# Designing a minibinder against a polyketide cyclase/dehydrase

A tryptophan stands out on one helical stretch of this polyketide cyclase/dehydrase, next to an arginine and just past a run of hydrophobic residues. The protein is the target for a 77-residue minibinder. All structures and binding effects described here are computed predictions, not measurements.

Target sequence: MKEVRTEIEINAPPERVWQLLTDFASFPLWNPFIRKASGEPRKGAQLEVYLQPSGAKGMTFRPKVLKAEPARELRWLGHFLIPGLFDGEHIFTIEPLGAGRVRFVQREIFTGILVPLFVRWLGKDTRRGFEEMNRALKLRAEH

Starting binder: LDMFEMLSKKDKKHAIKAIKKLIKKLKKSGSNSPHAQNLIYALKQILSSLKQMLADEGDDDDDDLDDDDDDDDDDDD

Folding the sequences together gives this model.
């Protein structure tokens, strides 16, 4: 099991951050990590997402939404081929800080028997992608 | 597939060896669960795909030395 966790403070209300996070059609315009996304941000929905950190090749995943709590949490889980080979749980958390501010937490939990094979690549590229997305989301949400 | 494609030729060869070891571990653990059998099957398909990718990448020295010099799975005992 491998986890990547990042956070950033955003000077915007939770509802604003949620609106940007769930407007998947706009992702190609601003999101430097999740370059495309489609589907409904609703529990049980099947999504299609194209992830490409800067400096790396992109990958397409078709995760299922596990949780979509407005202005609080969006969570999805994808697997490569079958569960247990290589699974990724992506978690976006919006923590209200008061006064129109949030802490935006982005996590990925990798599980499966193939994870040790890719641990070096997954950790570095994923963290870079999260940090780039976090900064872009902050910029767009605050302006 | 996509995530294996981003590996260099050397990393693909390392992945082949690591996947062979994982298959041996799953077999030796003695688990006959349907999930373990599905994992072994999926790993074997990934092995086949990696070998095909190396063959398709050209101008590697035909990689016969790497493929032919593997112990050809005679440790399945």
């Amino acid at each position: 099991m491998k986890e990547v966790r990042t956070e950033i403070e955003i000077n915007a209300p939770p509802e604003r951050v949620w609106q940007l996070l769930t407007d998947f059609a706009s992702f190609p315009l601003w999101n430097p990590f999740i370059r495309k996304a489609s589907g409904e941000p609703r529990k049980g929905a099947q999504l299609e997402v194209y992830l490409q950190p800067s400096g790396a090749k992109g990958m397409t995943f078709r995760p299922k939404v596990l949780k979509a709590e407005p202005a609080r949490e969006l969570r999805w889980l994808g697997h490569f081929l079958i569960p247990g080979l290589f699974d990724g749980e992506h978690i976006f958390t919006i923590e209200p800080l008061g006064a129109g501010r949030v802490r935006f937490v982005q996590r990925e939990i990798f599980t499966g028997i193939l994870v040790p094979l890719f641990v070096r690549w997954l950790g570095k590229d994923t963290r870079r992608g999260f940090e780039e997305m976090n900064r872009a989301l902050k910029l767009r949400a605050e302006h | 597939l996509d995530m294996f494609e981003m590996l260099s030729k050397k990393d693909k060869k390392h992945a082949i060896k690591a996947i062979k070891k994982l298959i041996k571990k799953l077999k030796k653990s003695g688990s006959n669960s349907p999930h373990a059998q599905n994992l072994i099957y999926a790993l074997k398909q990934i092995l086949s795909s990696l070998k095909q990718m190396l063959a398709d990448e050209g101008d590697d020295d035909d990689d016969d030395l790497d493929d032919d010099d593997d112990d050809d799975d005679d440790d399945d005992d």

The starting binder has no reliable pose on the target. Each step edits the current lead, the best design so far, and is judged against it.

## Step 1

What do M3L, F4N and I19Y do? The design ranks worse. Two edits alter the binder's N-terminal loop, where one trades an aromatic ring for a polar amide, and the third adds a ring to helix 1. Neither version docks convincingly, so contacts cannot explain the loss.

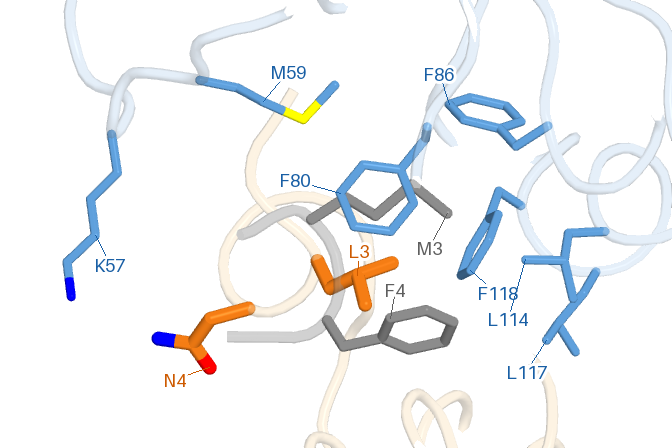
Binder edits M3L and F4N with target M59, F80, F86 and F118, showing old side chains in gray, new ones in orange and target residues in blue. Here and below, any dashes link polar atoms that lie close in one sampled model; the text counts only contacts that most of the models share.

## Step 2

How does the binder fare with E5R, L7T, A15G and L43H? It is less likely to bind, by the model. The edits reverse a loop charge, replace two leucines with more polar residues and put flexible glycine in helix 1. Any of these could matter, and the pose remains uncertain.

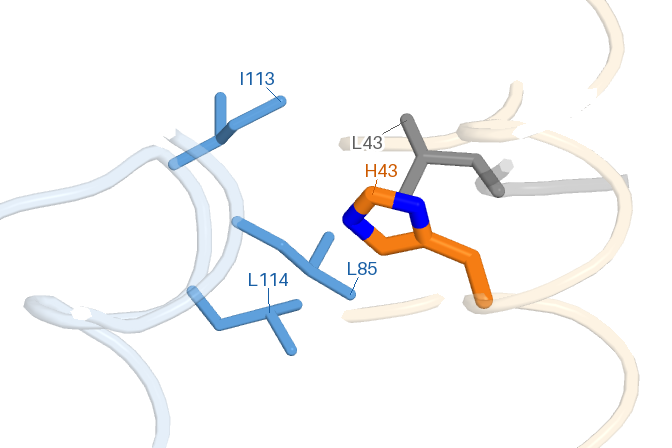
Binder edit L43H with target L85, I113 and L114.

## Step 3

What is the effect of A42H alone? It is predicted to be neutral, and the lead stays. An imidazole in place of a methyl on binder helix 2 does not settle the pose.

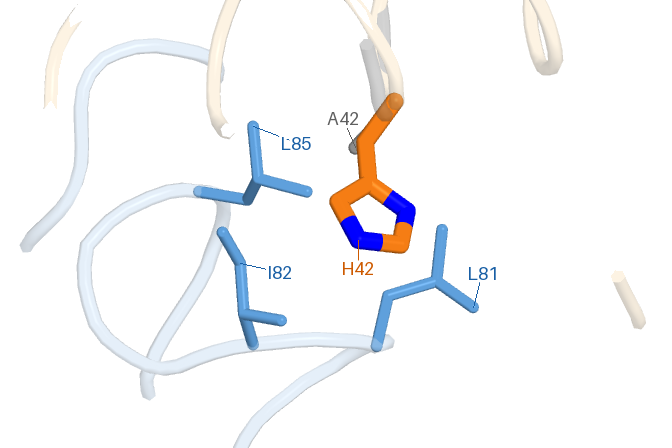
Binder edit A42H with target L81, I82 and L85.

## Step 4

What follows from L1P, M3E and M6L? Predicted affinity falls. The binder's N-terminal loop gains a rigid proline and a negative charge, but without a trustworthy pose the cause is unclear.

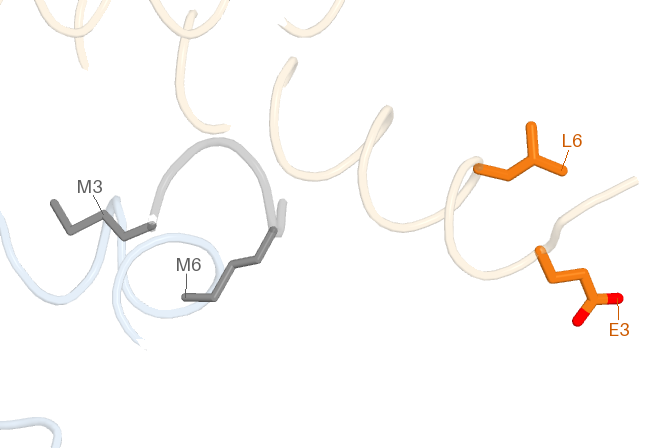
Binder edits M3E and M6L on superimposed binders, with no target residue near enough to draw.

## Step 5

How does A42N compare with the lead? It ranks worse. Asparagine suits helices less well than alanine, which might matter in binder helix 2, though there are no dependable contacts to judge by.

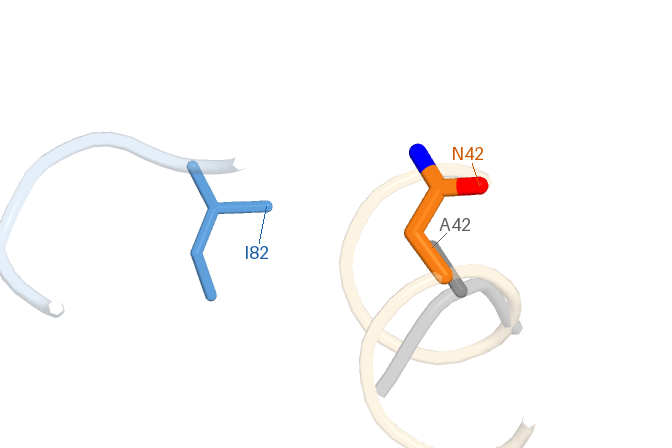
Binder edit A42N on superimposed binders, with target I82.

## Step 6

What comes of M6I, I19Y, L22F and L39K? The result is a predicted loss. The binder's loop gains a branched side chain, helix 1 two rings and helix 2 a charge. It still finds no settled position, so the loss cannot be traced.

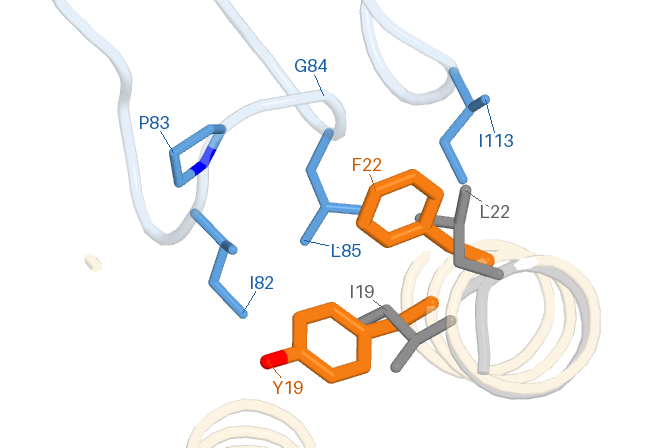
Binder edits L22F and I19Y on superimposed binders, with target I82, P83, G84, L85 and I113.

## Step 7

What does A18Y do? It brings a large predicted gain and becomes the current lead. The binder now has a defined pose, in which Y18 on helix 1 lies against target P116 and L117 and hydrogen-bonds to the backbone of target I113.

Alanine can neither reach far nor hydrogen-bond through its side chain. Tyrosine offers a flat ring for the nonpolar surface and a hydroxyl for the backbone, a pairing that probably fixes the binder in place.

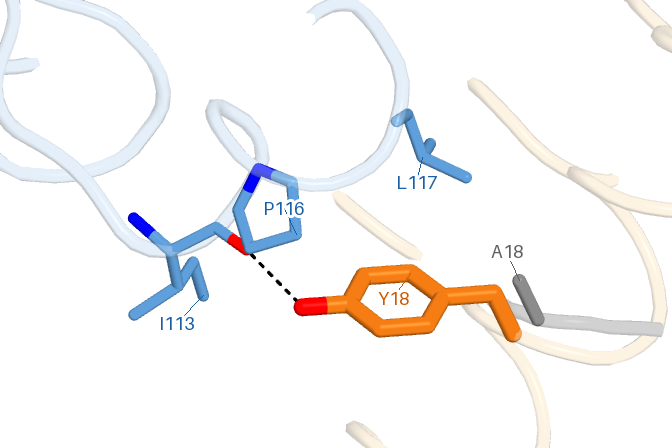
Binder edit A18Y with target I113, P116 and L117.

## Step 8

How does L39V fare? It is predicted to be deleterious. On binder helix 2, L39 spans target I82, L85 and I113, whereas V39 reaches only I82. The shorter side chain apparently cannot bridge these two target loops.

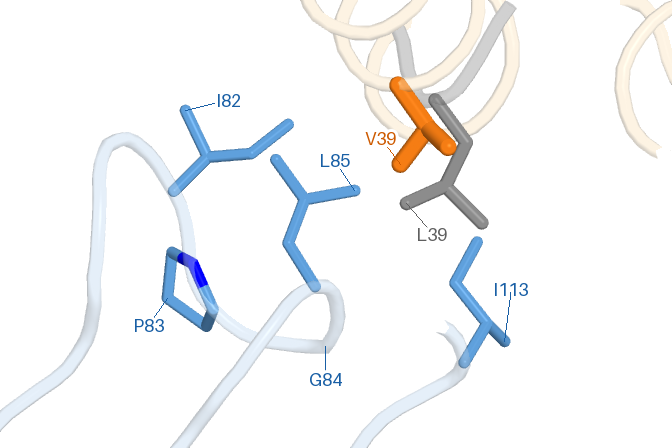
Binder edit L39V with target I82, L85 and I113.

## Step 9

And L39F, at the same position? This too ranks worse. Binder F39 retains target I82, L85 and I113 and adds G84, so lost contacts are not the explanation. Taken with valine, the result suggests that leucine's size and shape fit best, and that extra contact need not help.

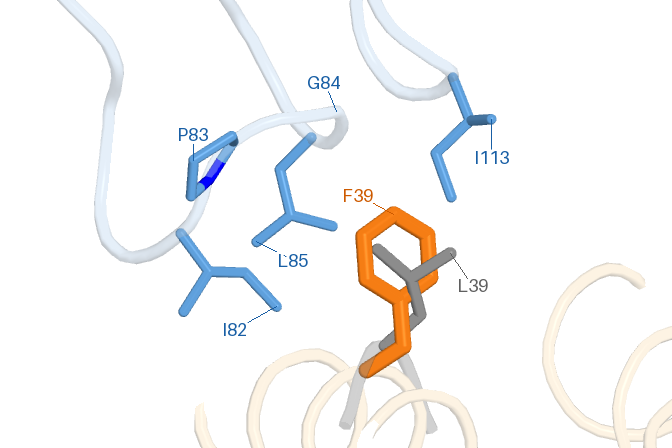
Binder edit L39F with target I82, G84, L85 and I113.

## Step 10

What happens with M3L, L7F and D11E? Predicted affinity rises, and all three edits carry forward. In the binder's loop, L3 occupies the same patch as methionine did, formed by target M59, F80, F86 and F118. Binder F7 keeps leucine's contact with target F118 and extends to L117. On helix 1, D11's salt bridge to target R120 gives way to an E11 with no stable partner in this model.

Broader hydrophobic coverage may outweigh the missing salt bridge, although no edit is isolated.

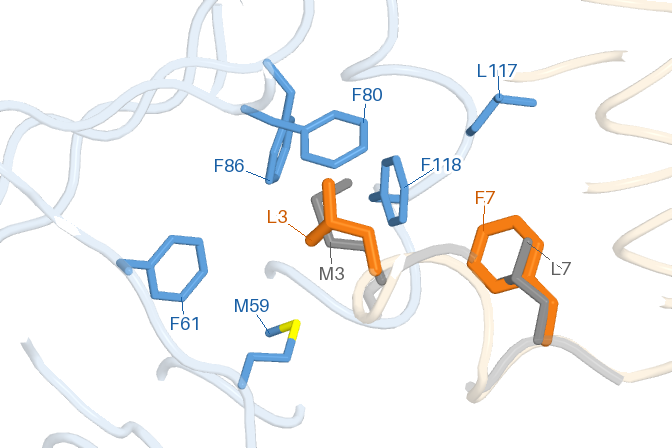
Binder edits M3L and L7F with target M59, F80, F86, L117 and F118.

## Step 11

What does F4Y change? The binder becomes less likely to bind, by the model. Its F4 rests on target L117 and F118, but Y4 leaves both and only grazes F80. Binder F7 also loses target L117. The added hydroxyl probably has no partner in this greasy spot and displaces the ring, disturbing the loop.

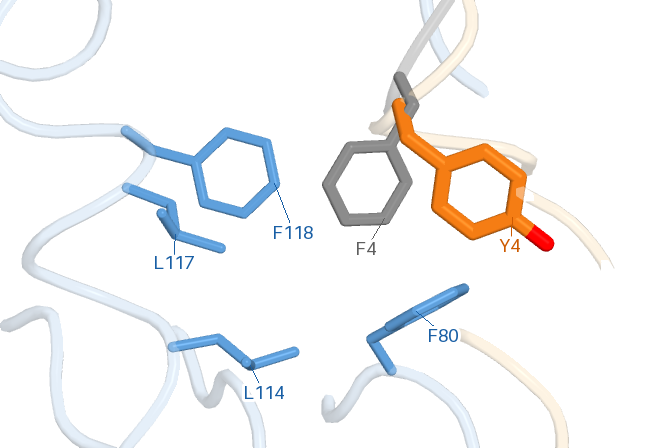
Binder edit F4Y with target F80, L117 and F118.

## Step 12

What is the result of Y18W, L22A, L39M and I46Y? It is a large predicted loss. On binder helix 1, W18 preserves tyrosine's hydrogen bond and packing, while A22 nearly lets go of target I113. On helix 2, M39 exchanges target L85 for G84, and Y46 adds target L114 to its contacts with F80 and L81.

Elsewhere, binder M6 loses target W121 and binder I19 loses target L117. The changes in bulk may shift the whole interface, but no single edit can be blamed.

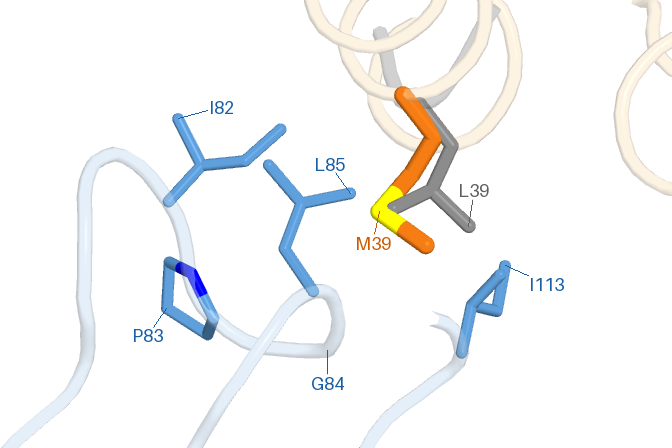
Binder edit L39M with target I82, G84, L85 and I113.

## Step 13

What about D60G? The ranking is essentially unchanged, and the edit is not kept. Position 60 lies in the binder's acidic tail, where neither residue holds on to the target.

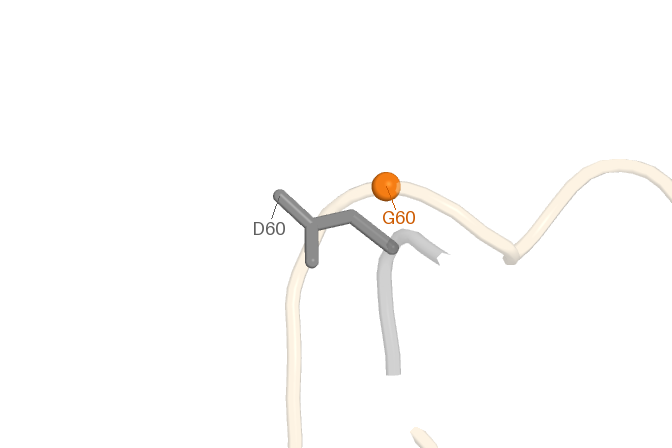
Binder edit D60G, with no target residue near enough to draw.

## Step 14

How do L3K, E5D and F7A affect the lead? Predicted affinity falls sharply, and the pose becomes unreliable. Binder L3 had sat among target M59 and nearby phenylalanines, an unfriendly setting for lysine's charge. F7A removes the ring covering target L117 and F118, while E5D shortens a side chain that only brushed target K57. Losing the hydrophobic side chains is the likelier cause.

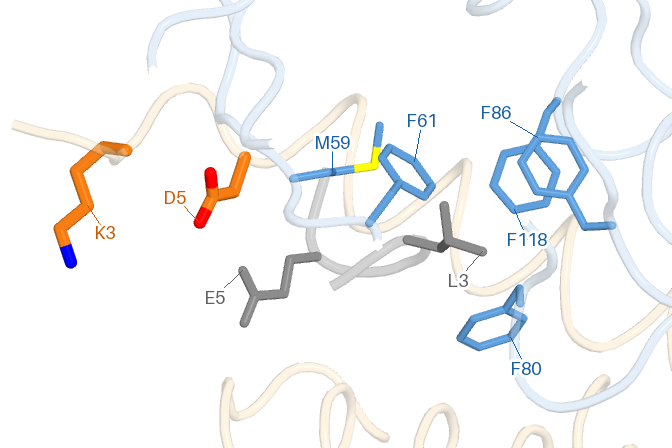
Binder edits L3K and E5D on superimposed binders, with target M59, F80, F86 and F118.

## Step 15

Where do L1F, L3V, A15P and L26N leave the design? It ranks far worse and no longer docks with confidence. In the lead, binder L1 touches target F80, L3 fills the aromatic patch, A15 meets target L117 and L26 skims target I113. Valine may be too short for the patch, and proline could distort helix 1 near Y18. These effects cannot be separated from those of the other two edits.

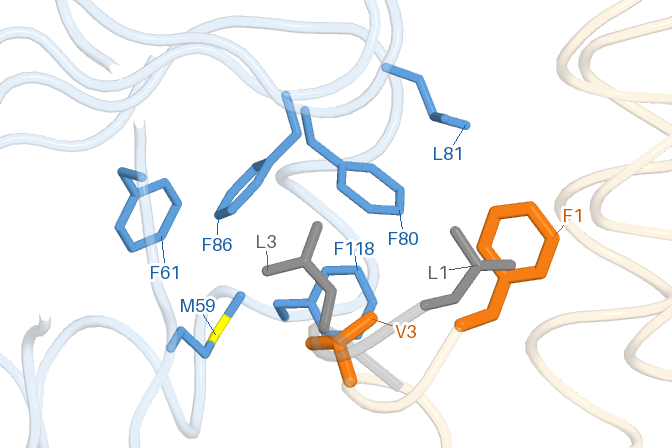
Binder edits L3V and L1F with target M59, F80, L81, F86 and F118.

## Step 16

What do L1Q, L22A, H35K and A42H produce? They are predicted to be beneficial together, and the design becomes the current lead. Binder Q1 and A22 have only faint contact with target F80 and I113, respectively, where the leucines had packed. K35 gives up histidine's hydrogen bond to the backbone of target P83, and H42 rests on target I82 as alanine did.

Meanwhile, binder Y18 gains packing against target I113 and binder N38 against target I82, though binder I46 loses target F80. The helices may have settled differently, but the contacts do not clearly explain the gain. L22A also appeared in the loss at step 12, and A42H was neutral in the undocked binder, so context may matter.

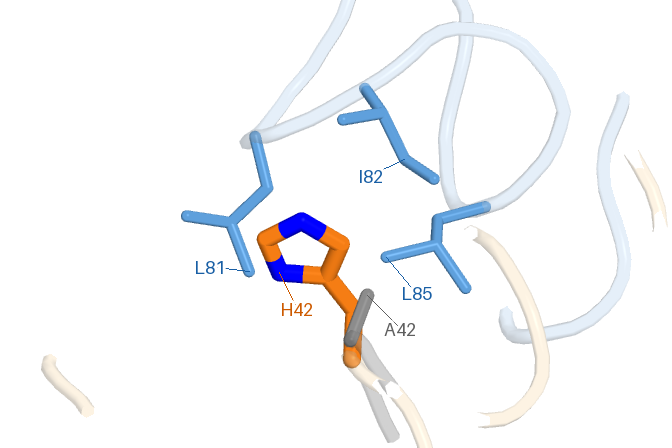
Binder edit A42H with target L81, I82 and L85.

## Step 17

What is the outcome of D2E, I19A, L43F and I46E? The design is much less likely to bind, by the model, and its pose is in doubt. Binder D2 had no steady partner, but I19 covered target L114 and L117, L43 met L85 and I113, and I46 lay on L81. Shrinking the first of these hydrophobic side chains, enlarging the second and charging the third plausibly spoils the fit of both helices.

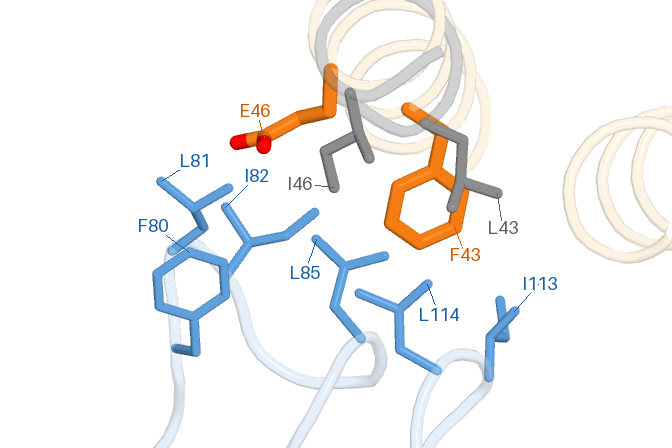
Binder edits L43F and I46E on superimposed binders, with target L81, I82, L85 and I113.

## Step 18

How do D2E, F4Y and I19L turn out? Predicted affinity falls steeply. Binder E2 makes only a glancing contact with target K57, Y4 again abandons target L117 and F118, and L19 keeps target L117 but loses L114. New contacts from binder H42 to target L85 and binder I46 to target L114 do not compensate. Step 11 makes F4Y a likely contributor, and the altered branching at position 19 may add to the cost.

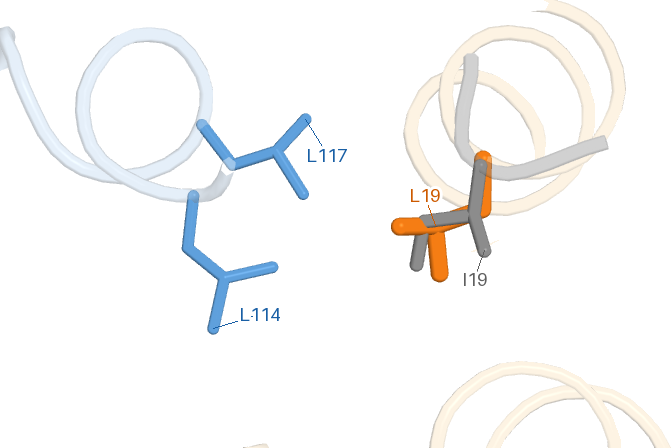
Binder edit I19L with target L114 and L117.

## What this target wants

The best design is the lead from step 16, carrying L1Q, M3L, L7F, D11E, A18Y, L22A, H35K and A42H. It ranks far above the start and has a confidently predicted interface.

Final binder: QDLFEMFSKKEKKHAIKYIKKAIKKLKKSGSNSPKAQNLIYHLKQILSSLKQMLADEGDDDDDDLDDDDDDDDDDDD

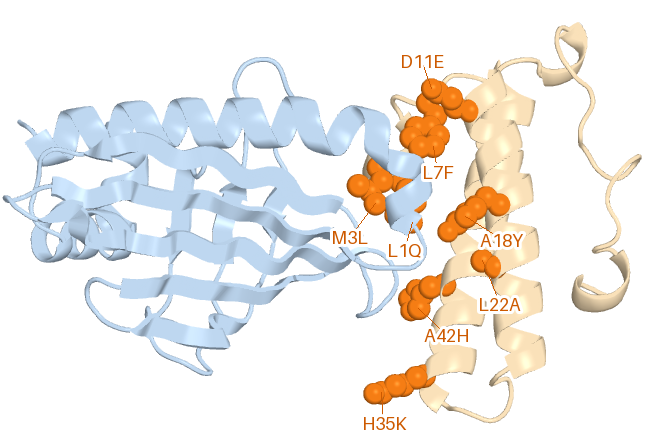
The final complex, with the target in pale blue, the binder in pale orange and side chains that differ from the start as orange spheres.

The predictions favor close-fitting hydrophobic side chains with a few polar contacts. The best-supported feature is tyrosine at binder position 18, covering target I113, P116 and L117 while hydrogen-bonding to the I113 backbone. Beside it, small A15 meets target L117, and branched I19 meets L114 and L117.

In the binder's N-terminal loop, the models favor leucine at position 3 for the target's M59, F80, F86 and F118 patch, and phenylalanines at 4 and 7 over target L117 and F118. Binder M6, F7 and E11 all touch target W121. In the final model, binder E5 and E11 also form salt bridges to target K57 and R120, respectively, though neither is tested alone.

On binder helix 2, leucine is preferred at position 39, between target I82, L85 and I113. Binder L43 and I46 extend this nonpolar face to target L85, I113 and L81, while binder N38 and H42 flank target I82.

The predictions argue against a hydroxyl on binder F4 and against valine or phenylalanine at 39. Less certainly, because the edits come in groups, they disfavor charges at 3 or 46, smaller side chains at 3, 7 or 19, and proline in helix 1.